# Designing a minibinder against an ANR family transcriptional regulator from Sodalis

The target is an ANR family transcriptional regulator from Sodalis, and the binder is an 80-residue minibinder.

Target sequence: MTRSLYSHIARSAAIHENAGSLTQAANLWRQANELAVLKANLDWTSHRAHVCEARLSLAAKAARVRNGGNISHLTNSVI

Starting design: NNSPGESLALRLAKAALKVARDNGLEPALIRPLEKMVEELEKMSPEEQRQEALDFLSSIPPEVMSPSLIAQVEREAEAMQ

This is the structural model for those sequences.
Amino acid sequence: MTRSLYSHIARSAAIHENAGSLTQAANLWRQANELAVLKANLDWTSHRAHVCEARLSLAAKAARVRNGGNISHLTNSVI
Amino acid sequence: NNSPGESLALRLAKAALKVARDNGLEPALIRPLEKMVEELEKMSPEEQRQEALDFLSSIPPEVMSPSLIAQVEREAEAMQ
């Protein structure tokens, strides 16, 4: 029985996502999406890639705040 | 009918969908599960096993916890 390349990449993407390696996870979810044929797999991998990318975007915004970026919402935060 | 009834893989996918709905898991998981069940019903048992298990193994624990996975397994056995 032969396992598909899709299944290896999607499983690896989930492992990296769970470990917090979001750059690698997003990349792997996008690779899985390129390999997907079934509609379920296309929809799932696209969604997971977007989730990982959204989390990376939040991390990038936080870094800009630390470097003098302008994010007014920090005045309302609680530790 | 005589060869399998339903394969274990198809039962697992149906059970995962039922458990996800019953526990109010996110629509972004539920919709692919619905599509997976629909697609699996058109496959051979060998393809069903590969595709179902590969999809289910791609679900991060944050999305479907180990306790919910155990519930899926129990539900699939009940469906026999």

Every structure here is a computed model, and every effect on binding is a computed prediction that no experiment has tested.

## Round 1: K35→I and E62→N

The changes are K35→I in the binder's helix 2 and E62→N in a loop. Together they are predicted to be very helpful, and both are carried forward. K35 packs against the target's K39 and A40 and forms a salt bridge with D43; I35 keeps the packing and gives up the salt bridge. E62 pairs with the target's R55, while N62 only grazes E17, N18 and R55. One possible reason for the gain is that neutral asparagine sits more easily than glutamate near the acidic E17. The pair does not show which change matters more.

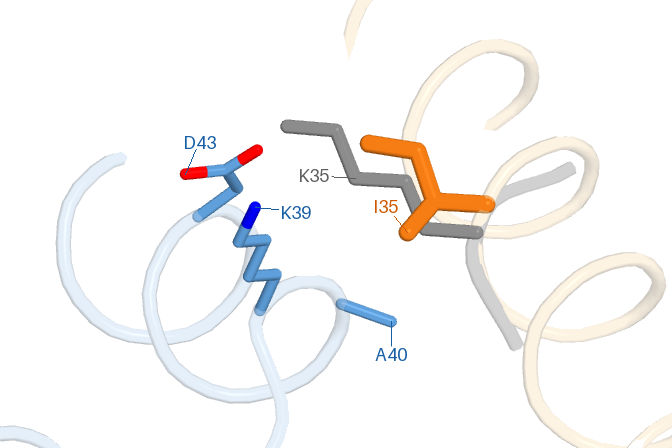
Binder change K35→I beside target residues K39, A40 and D43, with the old side chain in gray, the new one in orange and the target in blue. The close-ups each come from a single predicted structure, whose polar contacts are dashed; the text counts only contacts that most of the models share.

## Round 2: E39→R and D54→V

E39→R in helix 2 and D54→V in helix 3 are tried on the working design. The pair is predicted to be very harmful, so neither is kept. E39 lies against the target's L38, and its side chain hydrogen-bonds to the backbone of K39. D54 touches S7 and hydrogen-bonds to it. The model cannot settle on a placement for the variant, so its new contacts are unknown. Arginine's positive charge near the target's K39 may be part of the trouble.

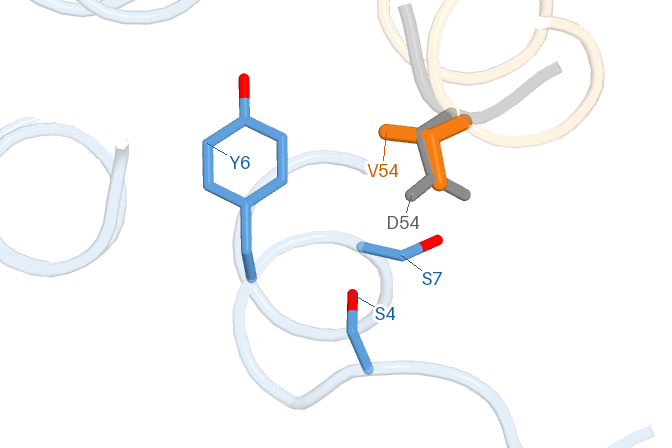
Binder change D54→V laid onto the earlier design's pose, near target residues S4, Y6 and S7.

## Round 3: E51→A and D54→Y

Two helix 3 residues change: E51→A and D54→Y. The prediction is again very harmful, and the working design stands. E51 packs against the target's L38, and D54 holds its hydrogen bond to S7. The variant has no reliable modelled position. Tyrosine is much larger than aspartate, which may not suit the space beside S7, but the loss of E51 could matter as much.

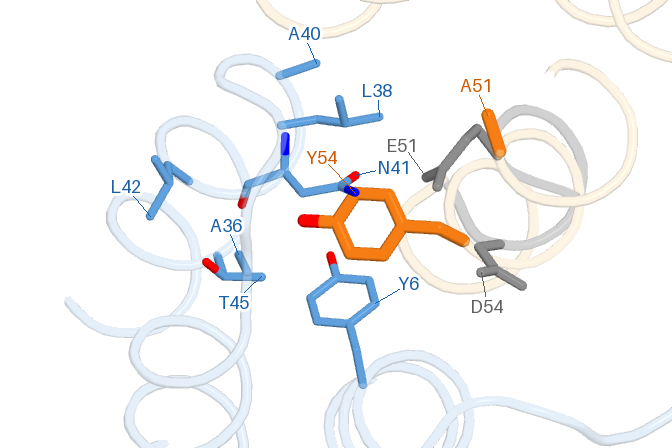
Binder changes D54→Y and E51→A laid onto the earlier design's pose, near target residues Y6, L38, A40 and N41.

## Round 4: I35→D and M43→W

This round changes I35→D in helix 2 and M43→W in the loop that follows. The pair is predicted to be very harmful and is dropped. I35 packs on the target's K39 and A40, and M43 on L38; neither contact can be traced in the variant, whose pose is uncertain. An aspartate at 35 would bring a negative charge close to the target's D43, and like charges repel, which may contribute.

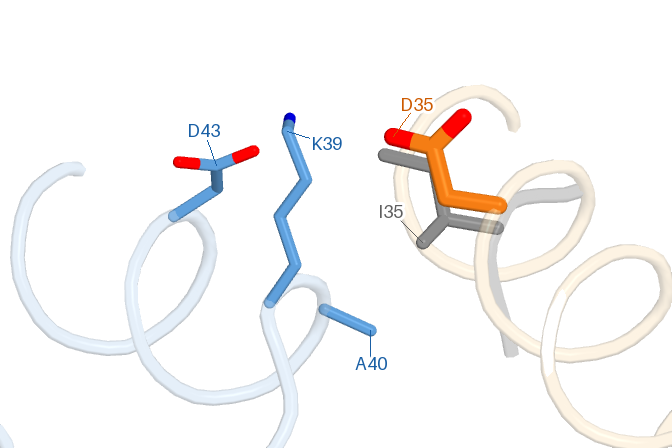
Binder change I35→D beside target residues K39, A40 and D43.

## Round 5: P32→I and R49→E

P32→I in helix 2 is paired with R49→E in helix 3. This is predicted to be harmful, though less severely than the previous round, and the working design is unchanged. P32 rests on the target's W44. I32 keeps that contact and adds A40 and D43, while residue 49 has no lasting contact with the target in either form. The contacts therefore do not explain the loss: touching more of the target is not always an improvement.

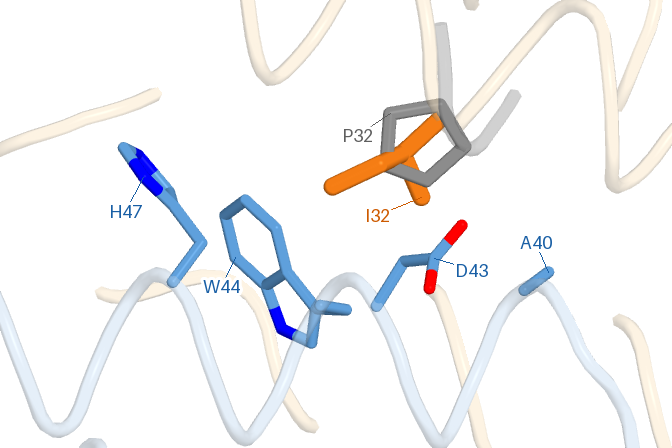
Binder change P32→I near target residues A40, D43, W44 and H47.

## Round 6: A28→W and F55→L

The changes are A28→W in helix 2 and F55→L in helix 3. They are predicted to be very harmful together, and neither is adopted. The partners stay the same: residue 28 still meets the target's H47, and residue 55 still meets W44. What differs is the side chains themselves. Leucine lacks the aromatic ring that F55 offers W44, and that may weaken the contact, although the far bulkier tryptophan at 28 is an equal suspect.

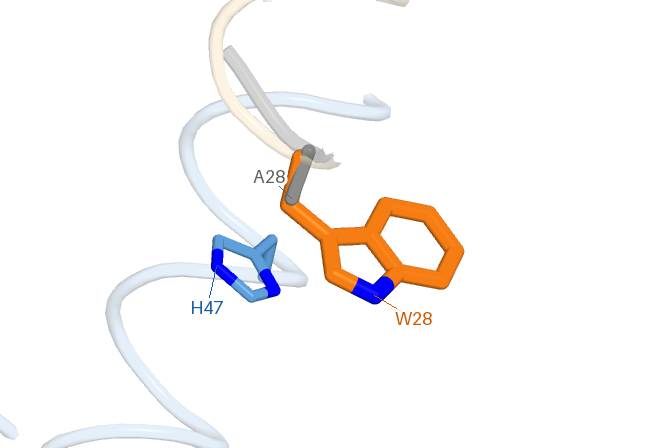
Binder change A28→W beside target residue H47.

## Round 7: D54→H and S58→T

Helix 3 takes D54→H and S58→T. The result is predicted to be very harmful, so D54 and S58 remain. H54 still touches the target's S7 and hydrogen-bonds to it. T58 still packs on A10 and keeps one hydrogen bond to W44, but it loses its packing on W29 and the hydrogen bond that S58 makes to W44 through its own backbone. Threonine is slightly larger than serine, and that may be enough to disturb a close fit.

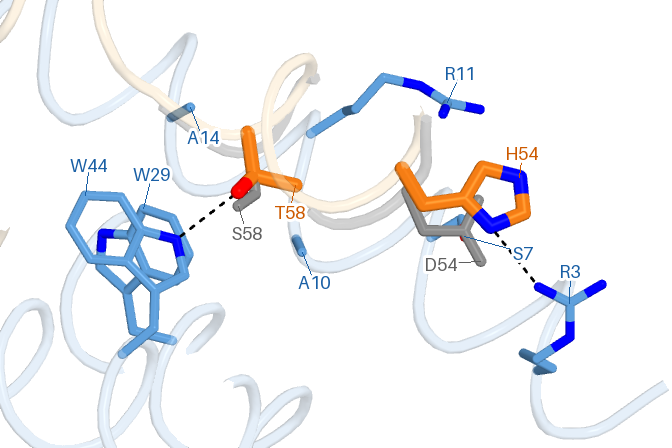
Binder changes S58→T and D54→H near target residues S7, A10, W29 and W44.

## Round 8: P60→L and N62→Q

Two loop residues change, P60→L and N62→Q. The prediction is very harmful, and the working design holds. P60 packs on the target's A14 and E17, while N62 makes only light contact with E17, N18 and R55. No trustworthy pose emerges for the variant. Leucine is nonpolar like proline, so polarity is an unlikely cause at 60; its larger size may be one.

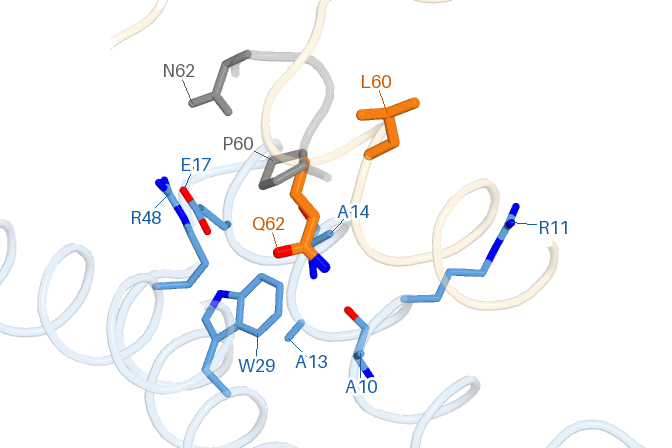
Binder changes P60→L and N62→Q laid onto the earlier design's pose, near target residues A14, E17 and R48.

## Round 9: P60→L and P61→E

P60→L returns, now beside P61→E. The pair is predicted to be very harmful and is not kept. P60 covers the target's A14 and E17, and P61 packs on N18. The variant's placement is unresolved. Glutamate would add a negative charge close to the acidic E17, which may add to whatever P60→L costs.

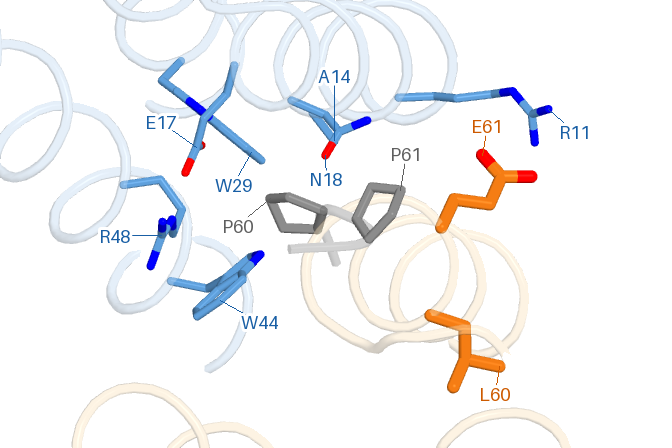
Binder changes P60→L and P61→E laid onto the earlier design's pose, near target residues A14, E17, N18 and W44.

## Round 10: E26→N and E39→I

E26→N sits in the loop before helix 2, and E39→I within that helix. They are predicted to be very harmful, and both glutamates stay. E26 forms a salt bridge with the target's R48 and a hydrogen bond to H47; E39 packs on L38 and hydrogen-bonds to the backbone of K39. The model offers no dependable pose for the variant. Both changes remove a negative charge, and N26 could no longer form a salt bridge with R48, a likely part of the loss.

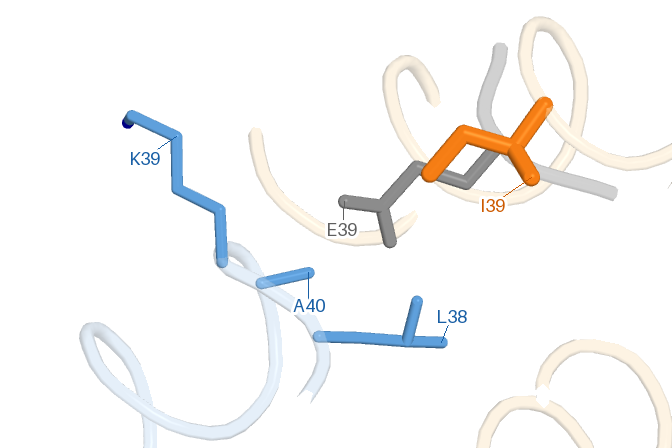
Binder change E39→I near target residues L38, K39 and A40.

## Round 11: K18→R and M36→F

K18→R in helix 1 joins M36→F in helix 2. Together they are predicted to be very harmful, and the working design continues unaltered. Residue 18 has no lasting target contact either way. M36 packs on the target's A40, and F36 reaches both A40 and L38. Elsewhere, D54 loses its hydrogen bond to S7 while S57 gains one, I59 leaves W44, and P60 leaves E17. The bulky phenylalanine ring may be shifting the binder, trading several contacts for one.

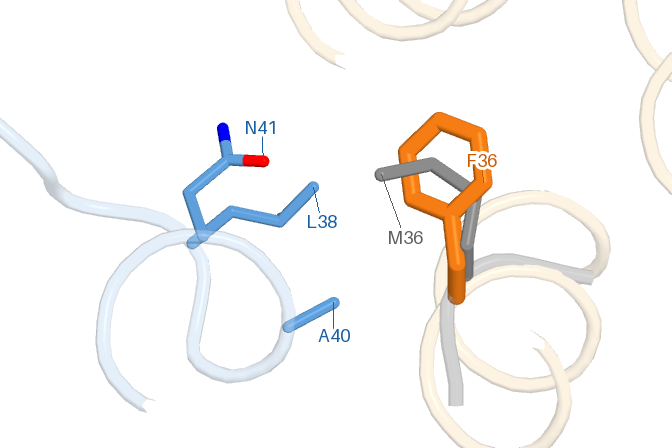
Binder change M36→F near target residues L38, A40 and N41.

## Round 12: A28→G and P60→L

A28→G in helix 2 is combined with P60→L in the loop. The pair is predicted to be very harmful, and neither change survives. A28 packs on the target's H47, and P60 on A14 and E17. The variant cannot be placed with confidence. Glycine has no side chain to set against H47, which may hurt, but P60→L is present too.

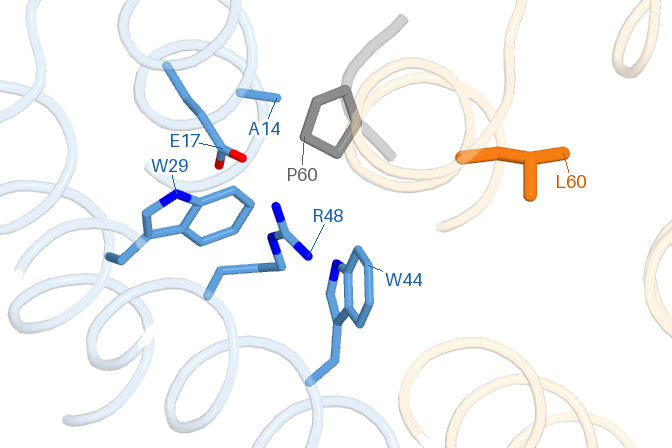
Binder change P60→L laid onto the earlier design's pose, near target residues A14, E17, W29 and W44.

## Round 13: L29→R and D54→V

L29→R in helix 2 accompanies D54→V in helix 3. This is predicted to be very harmful, and the working design stays put. L29 packs on the target's W44, and D54 contacts S7. Once more the variant's pose is unclear. Arginine puts a charge where a nonpolar side chain met W44's large aromatic surface, a plausible source of loss.

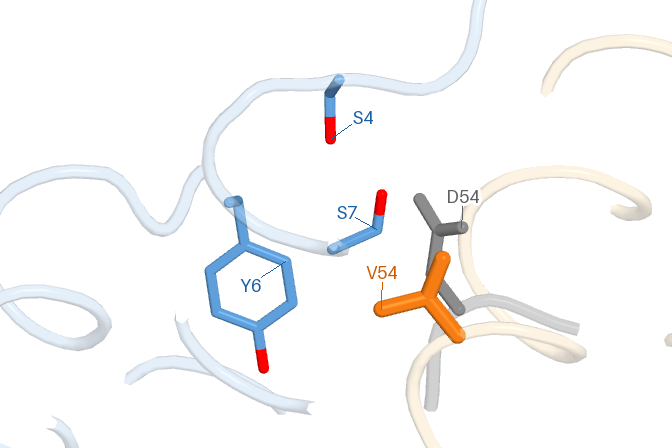
Binder change D54→V near target residues S4, Y6 and S7.

## Round 14: L53→E and D54→S

Neighbors in helix 3 change: L53→E and D54→S. The pair is predicted to be helpful, and both join the working design. Residue 53 has no lasting target contact before or after. D54 gives up its hydrogen bond to the target's S7, and S54 only brushes Y6 and S7. The contacts do not explain the gain, but they do show that the D54 hydrogen bond is not essential in the model.

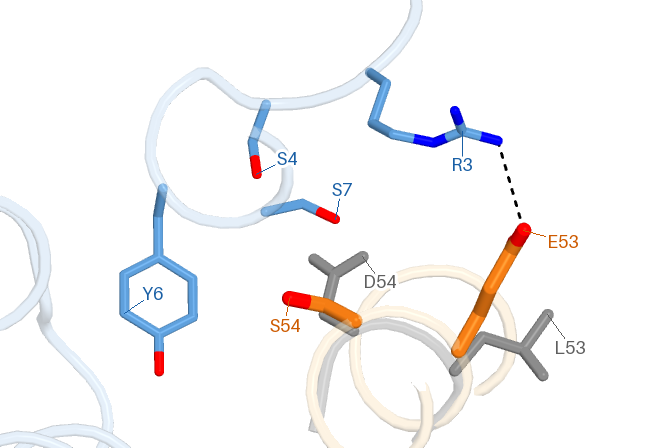
Binder changes D54→S and L53→E near target residues R3, S4, Y6 and S7.

## Round 15: E51→K and V63→A

E51→K in helix 3 is tried with V63→A in a loop. The prediction is very harmful, and E51 and V63 remain. E51 packs on the target's L38; V63 lightly touches W44 and R48. The variant has no firm modelled pose. Like E51→A earlier, this change removes a negative charge, which may matter, though L38 itself is nonpolar and offers that charge no partner.

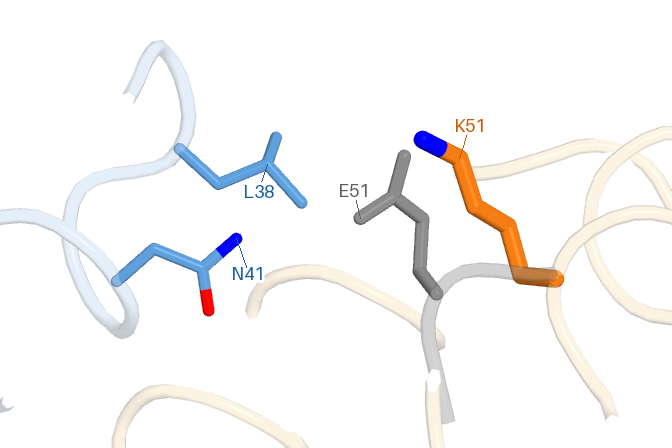
Binder change E51→K laid onto the earlier design's pose, near target residues L38 and N41.

## Round 16: I35→R and S57→T

I35→R in helix 2 is paired with S57→T in helix 3. Together they are predicted to be harmless, with no real gain, so the working design keeps I35 and S57. R35 still packs on the target's K39 and A40 and adds a salt bridge with D43. T57 grazes S7, R11 and A14 just as S57 does. Arginine's long side chain can probably both pack and pair, yet the added salt bridge brings no predicted advantage.

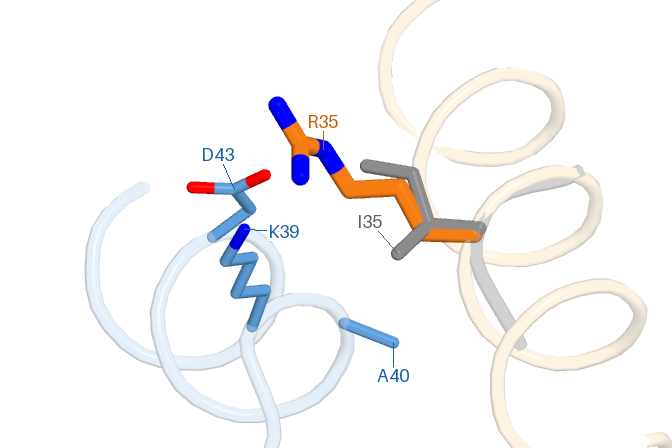
Binder change I35→R beside target residues K39, A40 and D43.

## Round 17: M43→G and E53→Q

The changes are M43→G in the loop after helix 2 and E53→Q in helix 3. They are predicted to be very harmful, and neither is accepted. M43 packs on the target's L38, and G43 touches nothing steadily. Residue 53 has no lasting contact in either form. Q48 moves onto V37 and L38, and E51 onto Y6, but E26 loses its salt bridge with R48. Glycine has no side chain to cover L38, a likely contributor.

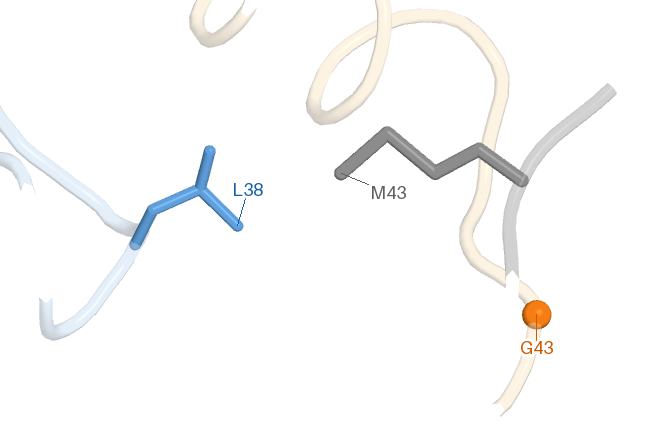
Binder change M43→G beside target residue L38.

## The final design

The best design is the one reached in round 14, carrying K35→I, E62→N, L53→E and D54→S. It is predicted to bind far better than the starting design.

Final design: NNSPGESLALRLAKAALKVARDNGLEPALIRPLEIMVEELEKMSPEEQRQEAESFLSSIPPNVMSPSLIAQVEREAEAMQ

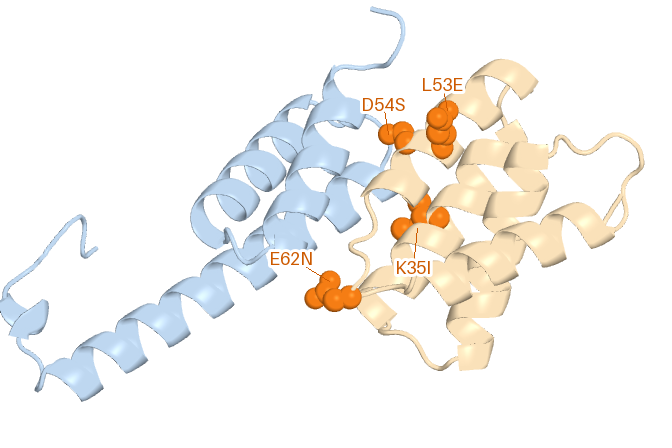
The whole final complex, with the target in pale blue, the binder in pale orange and the side chains that differ from the start as orange spheres.

## What this target wants from a binder

The predictions favor a largely nonpolar surface around the target's W44, built from L29, P32, F55, I59 and P60, with S58 adding hydrogen bonds. Changes at 29, 32, 55, 58 and 60 all came in losing pairs. P60→L lost with three different partners, which makes it a strong suspect but not a proven cause.

Near the target's L38, K39 and A40, the predictions favor M36, M43, E39 and E51. At 35, isoleucine and arginine both serve, while aspartate came in a losing pair. At the edges, E26 suits the positive R48, small A28 suits H47, and P61 covers N18.

At 54, beside S7, serine came in a helpful pair, while valine, tyrosine and histidine, all larger than aspartate, came only in losing ones. A small polar residue is the safer choice there.

What to avoid, on these predictions, is added bulk in close-fitting spots, charge against W44, and the loss of the glutamates at 26, 39 and 51. Counting contacts is not enough: some changes gained contacts and fared worse, while others lost them and fared better. Because every round made two changes at once, each of these lessons about a single position remains an inference.